The target is the putative ribosomal protein YlxQ from Bacillota.

Target sequence: MNEERLYSFLGIIKKAGKLAAGYNNCIFDIKKDKCKLLIIAENASDNTKDKFESLCKGRKLSYFIFGDKERLGSCIGKASMSVLAIKDENMSKVVQSMFE

Starting nanobody, numbered sequentially along the chain: QVQLVESGGGLVQPGGSLRLSCAASGFPRGSFGSYAMGWFRQAPGQGLEAVAAISSFGGSTYYADSVKGRFTISRDNSKNTLYLQMNSLRAEDTAVYYCAAGRTSVERLYRRVEYWGQGTLVTVSS

All structures and mutation effects described here are inferred from computer predictions, not measured.

Step 1. With the starting nanobody as the baseline, what do the binder mutations Ser31→Tyr, Phe57→Leu and Arg112→Lys do together?

Result: The set is predicted to be neutral, so the baseline stays. In CDR1, Tyr31 gains hydrogen bonds to the target's Ser62 and Gln96, while Lys112 in CDR3 keeps the salt bridges to target Asp50 and Glu53. In CDR2, Leu57 still rests against target Met1, Phe66 and Phe99 but loses Glu3 and Leu6, and binder Ser56 loses its hydrogen bond to the backbone of target Ile65. Gains and losses may cancel.

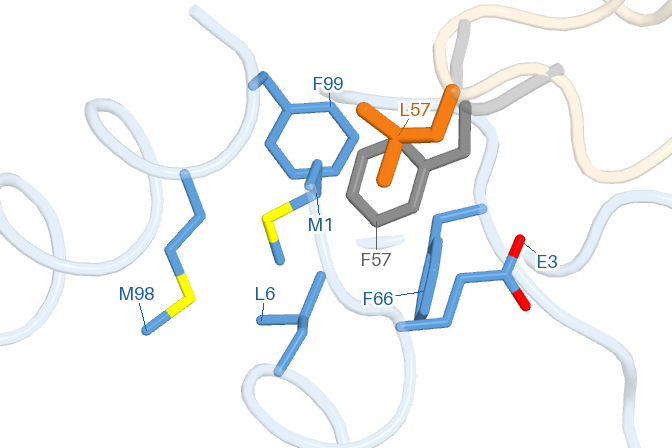
Phe57→Leu near target Met1, Phe66 and Phe99, with the old side chain gray, the new one orange and target residues blue. Throughout, dashed lines are the polar contacts of just the one model drawn; some don't hold up in repeat predictions, and the text doesn't count them.

Step 2. How does the binder fare with Arg108→Tyr and Arg112→Asn in CDR3?

Result: It is far less likely to bind, by the model. In the baseline, Arg108 forms salt bridges with target Asp46, Asp50 and Glu53, and binder Arg112 shares the last two. The variant cannot be placed reliably, plausibly because two positive charges facing this acidic helix are gone.

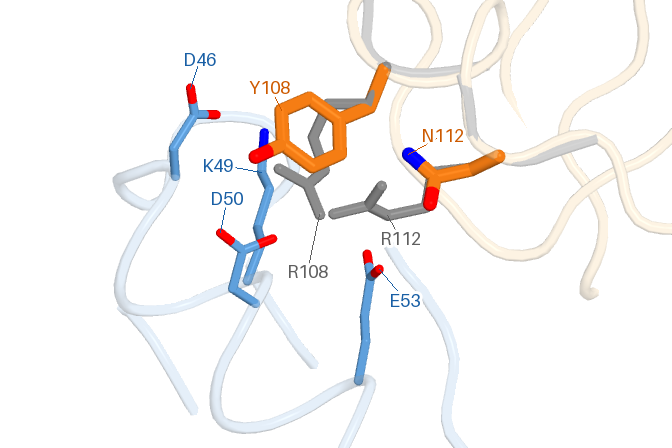
Arg108→Tyr and Arg112→Asn, overlaid on the baseline pose beside target Asp46, Lys49, Asp50 and Glu53.

Step 3. What follows from Ser34→Ala in CDR1 with Arg108→Phe?

Result: This variant is expected to be a much weaker binder, and its position on the target is uncertain. Ser34 normally lies against target Phe64. Phenylalanine cannot replace the salt bridges of binder Arg108, a likely cause, although the two mutations are not separated.

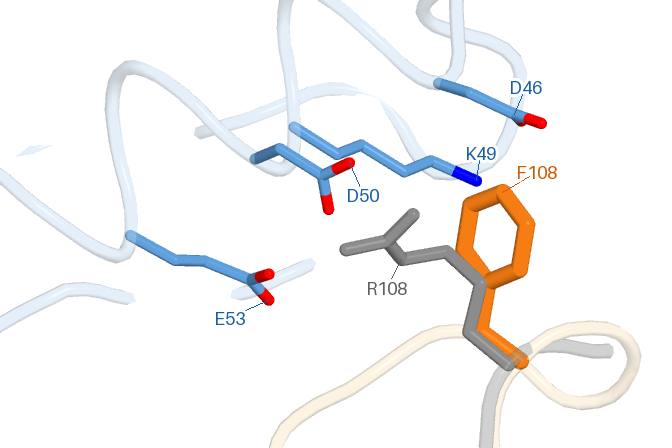
Arg108→Phe with target Asp46, Lys49, Asp50 and Glu53.

Step 4. What is the effect of Ser55→Glu in CDR2 and Ser105→Ala in CDR3?

Result: The pair is predicted to be very harmful, and no dependable complex emerges. Ser55 only grazes target Glu42, so a glutamate there may be repelled. Alanine at binder position 105 also removes the hydroxyl suited to hydrogen bonding with target Lys49. Either change could be responsible.

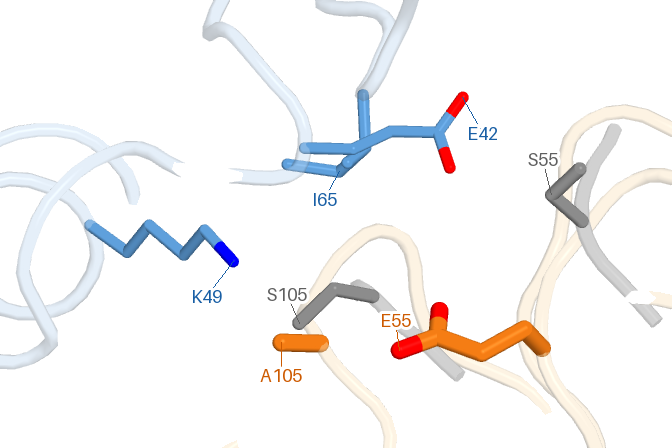
Ser105→Ala and Ser55→Glu with target Glu42, Lys49 and Ile65.

Step 5. What happens with Ser34→Thr and, in CDR3, Thr104→Ser?

Result: The model makes this design less likely to bind and leaves its placement unsettled. In the baseline, Ser34 touches target Phe64 and binder Thr104 hydrogen bonds to target Glu53. Both mutations keep a hydroxyl, which suggests that shape matters at one or both sites.

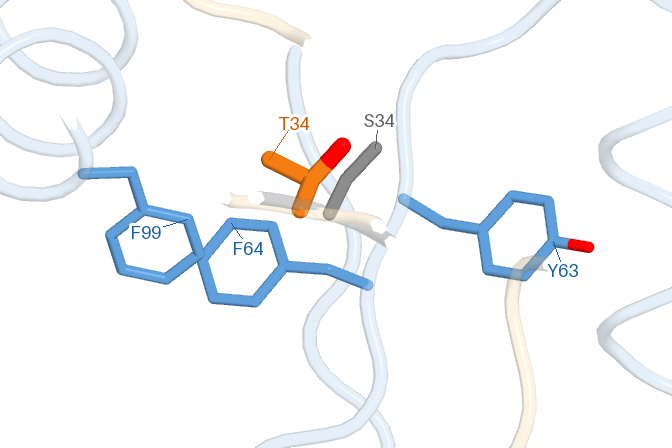
Ser34→Thr beside target Tyr63, Phe64 and Phe99.

Step 6. What does Arg108→Lys do on its own?

Result: It is predicted to be strongly deleterious, with no reliable binding geometry. Arg108 reaches three acidic target residues while lying against target Lys49. Lysine keeps the charge, so the site probably depends on arginine's broad guanidinium group, which can donate hydrogen bonds in several directions.

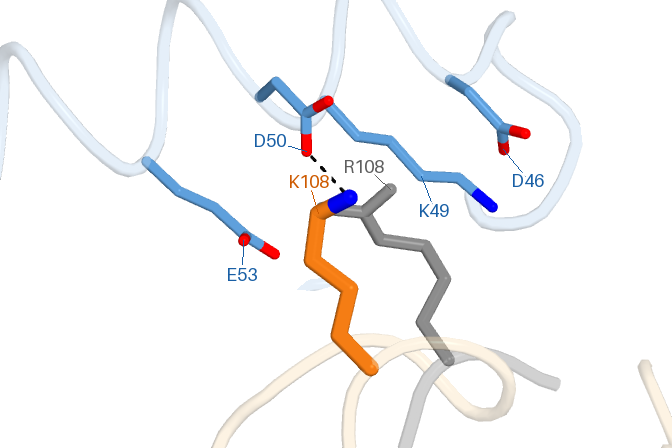
Arg108→Lys among target Asp46, Lys49, Asp50 and Glu53.

Step 7. How do Ser34→Val and Phe57→Leu compare with the baseline?

Result: A weaker binder is expected, and its contacts cannot be trusted. Leu57 is tolerated within the set in step 1, so suspicion falls on valine, whose branched side chain may fit poorly where Ser34 meets target Phe64.

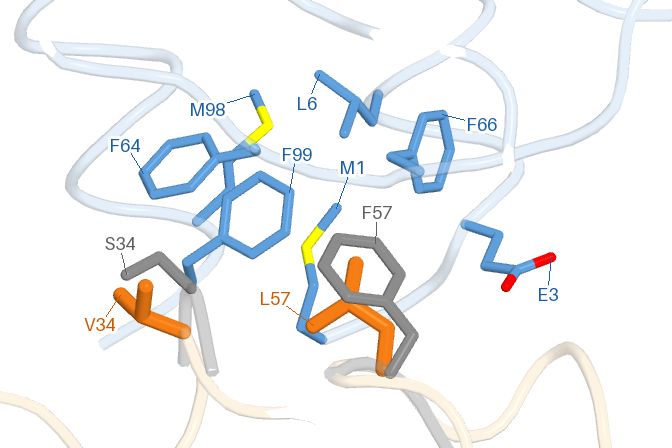
Phe57→Leu and Ser34→Val with target Met1, Phe64, Phe66 and Phe99.

Step 8. What comes of Gly30→Arg in CDR1?

Result: The mutation is predicted to be harmless but brings no gain, and the starting design remains the baseline. Like glycine, the arginine only brushes target Glu100, forming no steady salt bridge despite the opposite charges.

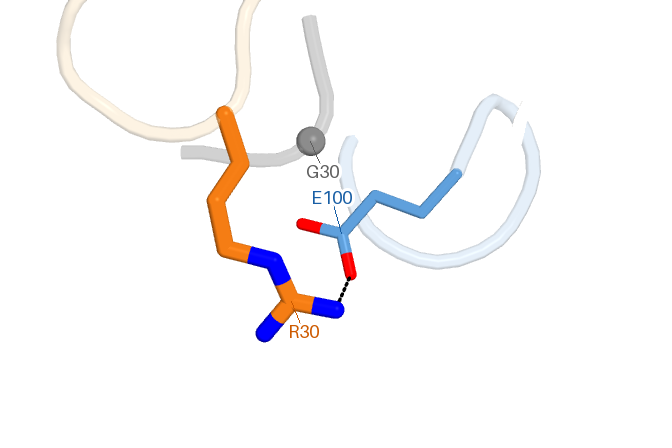
Gly30→Arg near target Glu100.

Step 9. How does Arg103→Gln in CDR3 affect the design?

Result: It is predicted to be beneficial, and Gln103 enters the baseline. Arg103 holds a positive charge close to target Lys57. Glutamine keeps the packing against target Tyr63 and the hydrogen bond from its own backbone to that residue, and adds one to the Tyr63 backbone. Relief of repulsion and the extra bond probably both contribute.

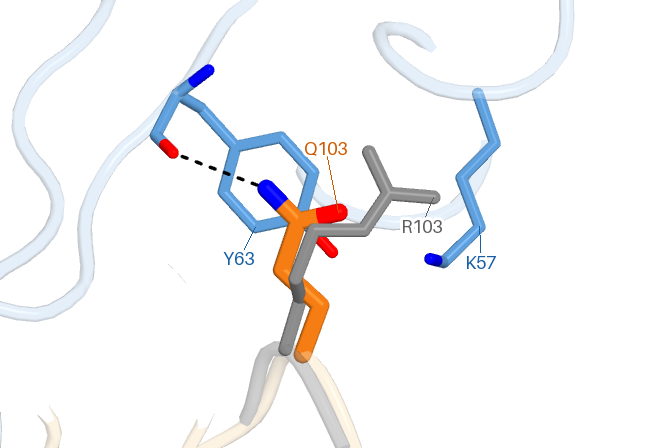
Arg103→Gln with target Lys57 and Tyr63.

Step 10. On this baseline, what does Ser105→Ile do?

Result: By the model, binding becomes far less likely, and the nanobody finds no settled position. Ser105 both touches and hydrogen bonds to target Lys49. Isoleucine has no hydroxyl and may be too bulky for the space.

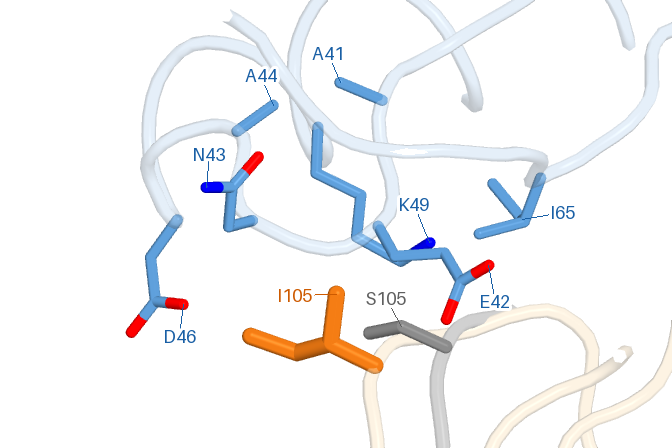
Ser105→Ile near target Glu42, Asp46, Lys49 and Ile65.

Step 11. What is the outcome of Tyr110→Arg in CDR3?

Result: The mutation is predicted to be highly deleterious. Neither residue makes a lasting contact with the target, so the contacts do not explain the loss. An effect on the loop's own shape is one possibility.

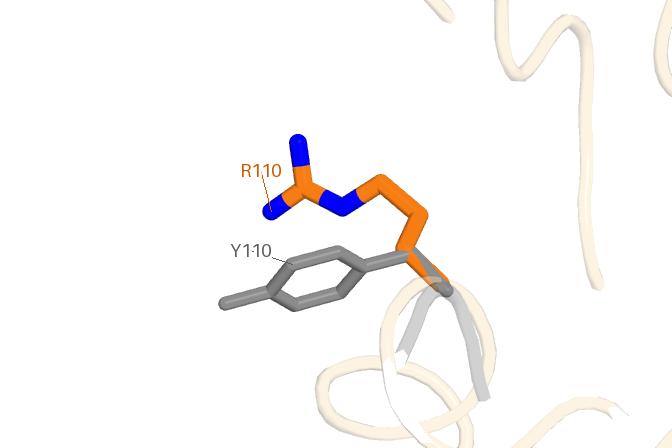
Tyr110→Arg, with no target residue close enough to be drawn.

Step 12. How does the binder respond to Ser56→Asn with Gln103→Leu?

Result: It is expected to be a far weaker binder, with no trustworthy arrangement on the target. In the baseline, these binder residues hydrogen bond to the backbone of a target strand, at Ile65 and Tyr63 respectively. Leucine's side chain cannot make such a bond, and asparagine may fit poorly, but their shares of the loss are unknown.

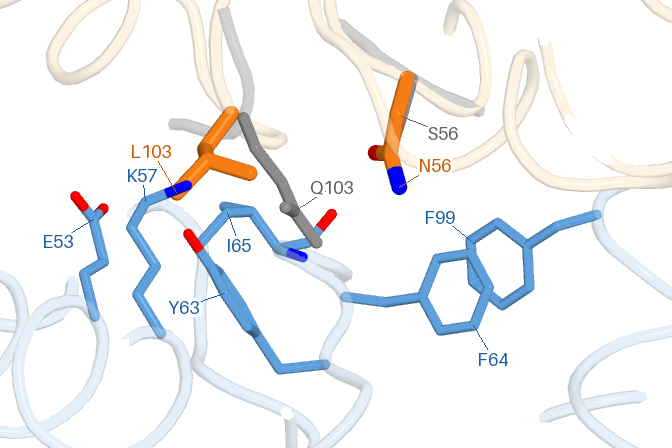
Gln103→Leu and Ser56→Asn, overlaid on the baseline pose near target Tyr63, Phe64 and Ile65.

Step 13. What do Gly33→Phe in CDR1, Phe57→Met and Thr104→Leu do together?

Result: The trio is predicted to be very harmful, leaving the complex poorly defined. Leu104 lacks the hydroxyl that suits target Glu53, and Phe33 adds bulk where glycine skims target Phe64 and Phe99. Met57 also replaces a ring that lies on a hydrophobic target patch. No single mutation can be blamed.

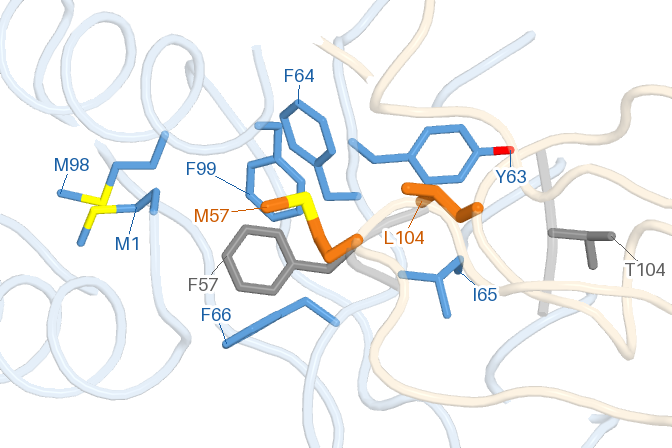
Phe57→Met and Thr104→Leu, overlaid on the baseline pose near target Met1, Tyr63, Phe66 and Phe99.

Step 14. What does Gly33→Ser do alone?

Result: The design is about as likely to bind as before, by the model, so the baseline keeps glycine. Ser33 settles against target Phe99 and hydrogen bonds to its backbone, but these added contacts bring no clear advantage.

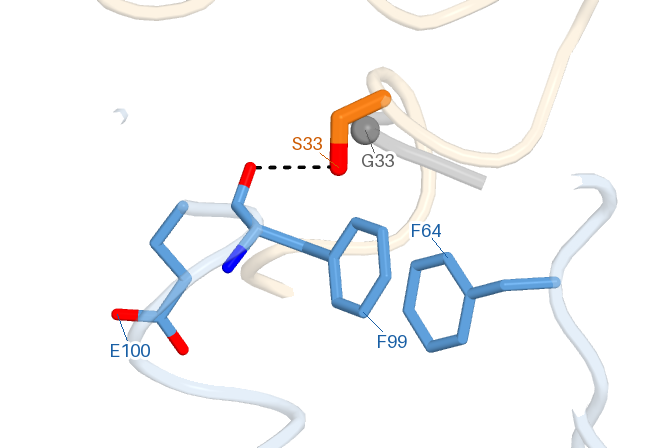
Gly33→Ser with target Phe64, Phe99 and Glu100.

Step 15. What follows from Phe57→Lys in the binder?

Result: A much weaker binder is expected, and it cannot be positioned with confidence. The baseline's Phe57 nestles against target Met1, Phe66 and Phe99. Burying a charge among these nonpolar side chains is probably costly.

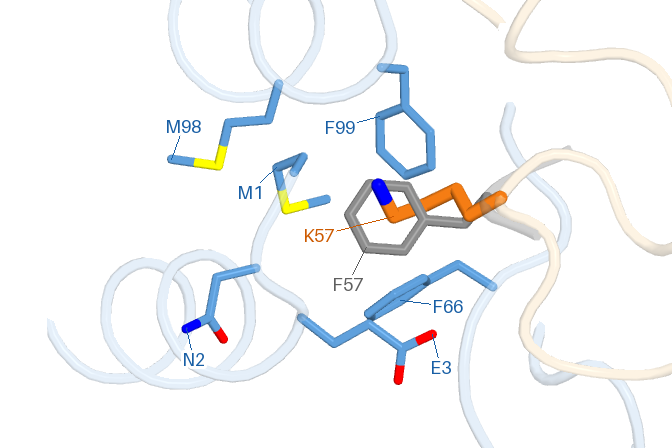
Phe57→Lys near target Met1, Phe66, Met98 and Phe99.

Step 16. How does the design fare with Gly33→Ser, Ser56→Ile and, in CDR3, Arg111→Lys?

Result: The combination is predicted to be helpful, and all three mutations join the baseline. Ile56 trades the hydrogen bond to target Ile65 for packing against target Phe64 and Phe99, while binder Ser33 again engages Phe99. Lys111 keeps the salt bridge to target Asp46, and binder Glu107 no longer sits close to that like charge. Since Ser33 alone is neutral, the new hydrophobic packing is a plausible explanation, though it is not isolated.

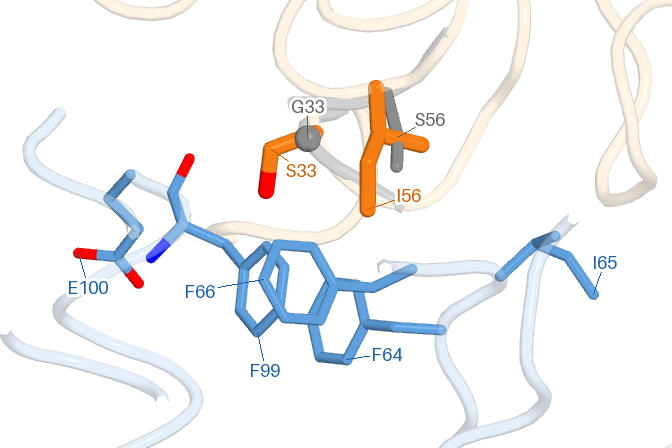
Ser56→Ile and Gly33→Ser with target Phe64, Ile65, Phe66 and Phe99.

Step 17. What is the effect of Ser34→Thr by itself?

Result: It is predicted to be harmful and is not kept. Threonine still touches target Phe64, and binder Arg112 even regains a salt bridge to target Glu53 that the current baseline lacks. The contacts do not account for the loss, though steps 5 and 7 also fit the idea that branching at position 34 is unfavorable.

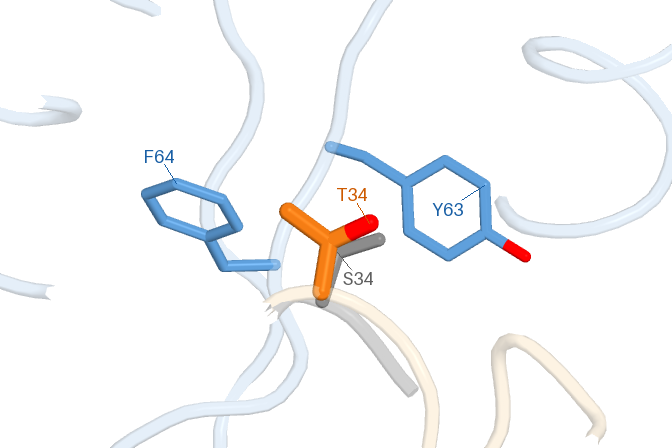
Ser34→Thr with target Tyr63 and Phe64.

Step 18. What happens when Phe57→Leu and Arg112→Lys are made on this baseline?

Result: The variant is expected to be a stronger binder and becomes the baseline. Leu57 keeps the packing against target Met1, Phe66 and Phe99, and binder Lys112 keeps the salt bridge to target Asp50, so the contacts reveal no cause. Both mutations belong to the neutral set in step 1, suggesting that their effect depends on the surrounding sequence, perhaps the neighboring Ile56.

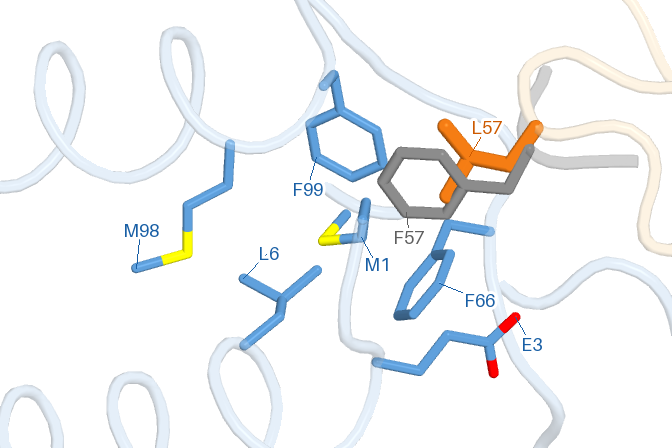
Phe57→Leu beside target Met1, Phe66, Met98 and Phe99.

Step 19. What comes of Gly30→His, Ser33→Tyr and Arg108→Trp?

Result: The model makes this design far less likely to bind and gives it no dependable placement. Tryptophan cannot form the salt bridges of Arg108, whose replacement is damaging even alone in step 6. Larger binder residues near target Glu100 and Phe99, at positions 30 and 33, may contribute too.

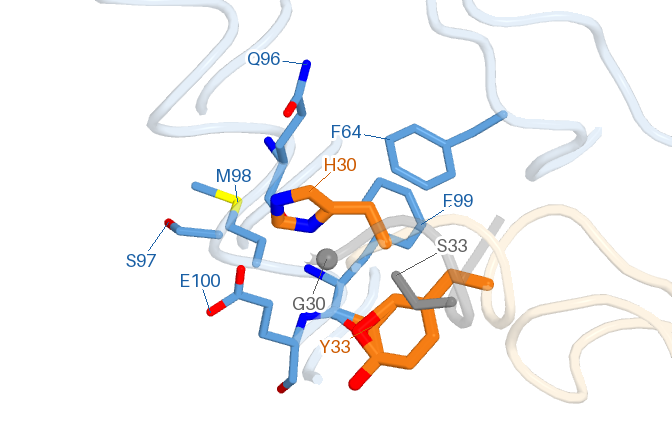
Ser33→Tyr and Gly30→His near target Phe64, Gln96, Phe99 and Glu100.

The best design overall comes from step 18 and is expected to be a much stronger binder than the start, with a confidently predicted interface. It carries Gly33→Ser, Ser56→Ile, Phe57→Leu, Arg103→Gln, Arg111→Lys and Arg112→Lys.

Final sequence: QVQLVESGGGLVQPGGSLRLSCAASGFPRGSFSSYAMGWFRQAPGQGLEAVAAISILGGSTYYADSVKGRFTISRDNSKNTLYLQMNSLRAEDTAVYYCAAGQTSVERLYKKVEYWGQGTLVTVSS

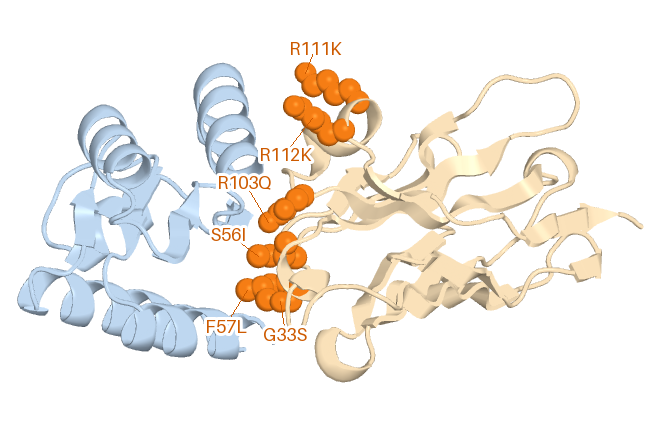
The whole final complex, with the target pale blue, the binder pale orange and side chains that differ from the start as orange spheres.

Against the target's acidic helix, the predictions favor positive side chains in CDR3. Binder Arg108 is central, bridging target Asp46, Asp50 and Glu53, while lysines serve at binder positions 111 and 112. The same helix carries Lys49 and Lys57, which pair with binder Glu107 and Glu114. Uncharged polar binder residues supply hydrogen bonds: Gln103 to target Tyr63, Thr104 to target Glu53, Ser105 to target Lys49 and Ser60 to target Glu42.

On the target's hydrophobic patch of Met1, Phe64, Phe66 and Phe99, the predictions favor nonpolar binder residues, Ile56 and Leu57, with small residues at 33 and 34. They disfavor replacing binder Arg108, even with lysine, as well as lysine at 57, branching at 34, isoleucine at 105 and arginine at 103. They also favor keeping binder Tyr110 over arginine, although it makes no steady contact with the target.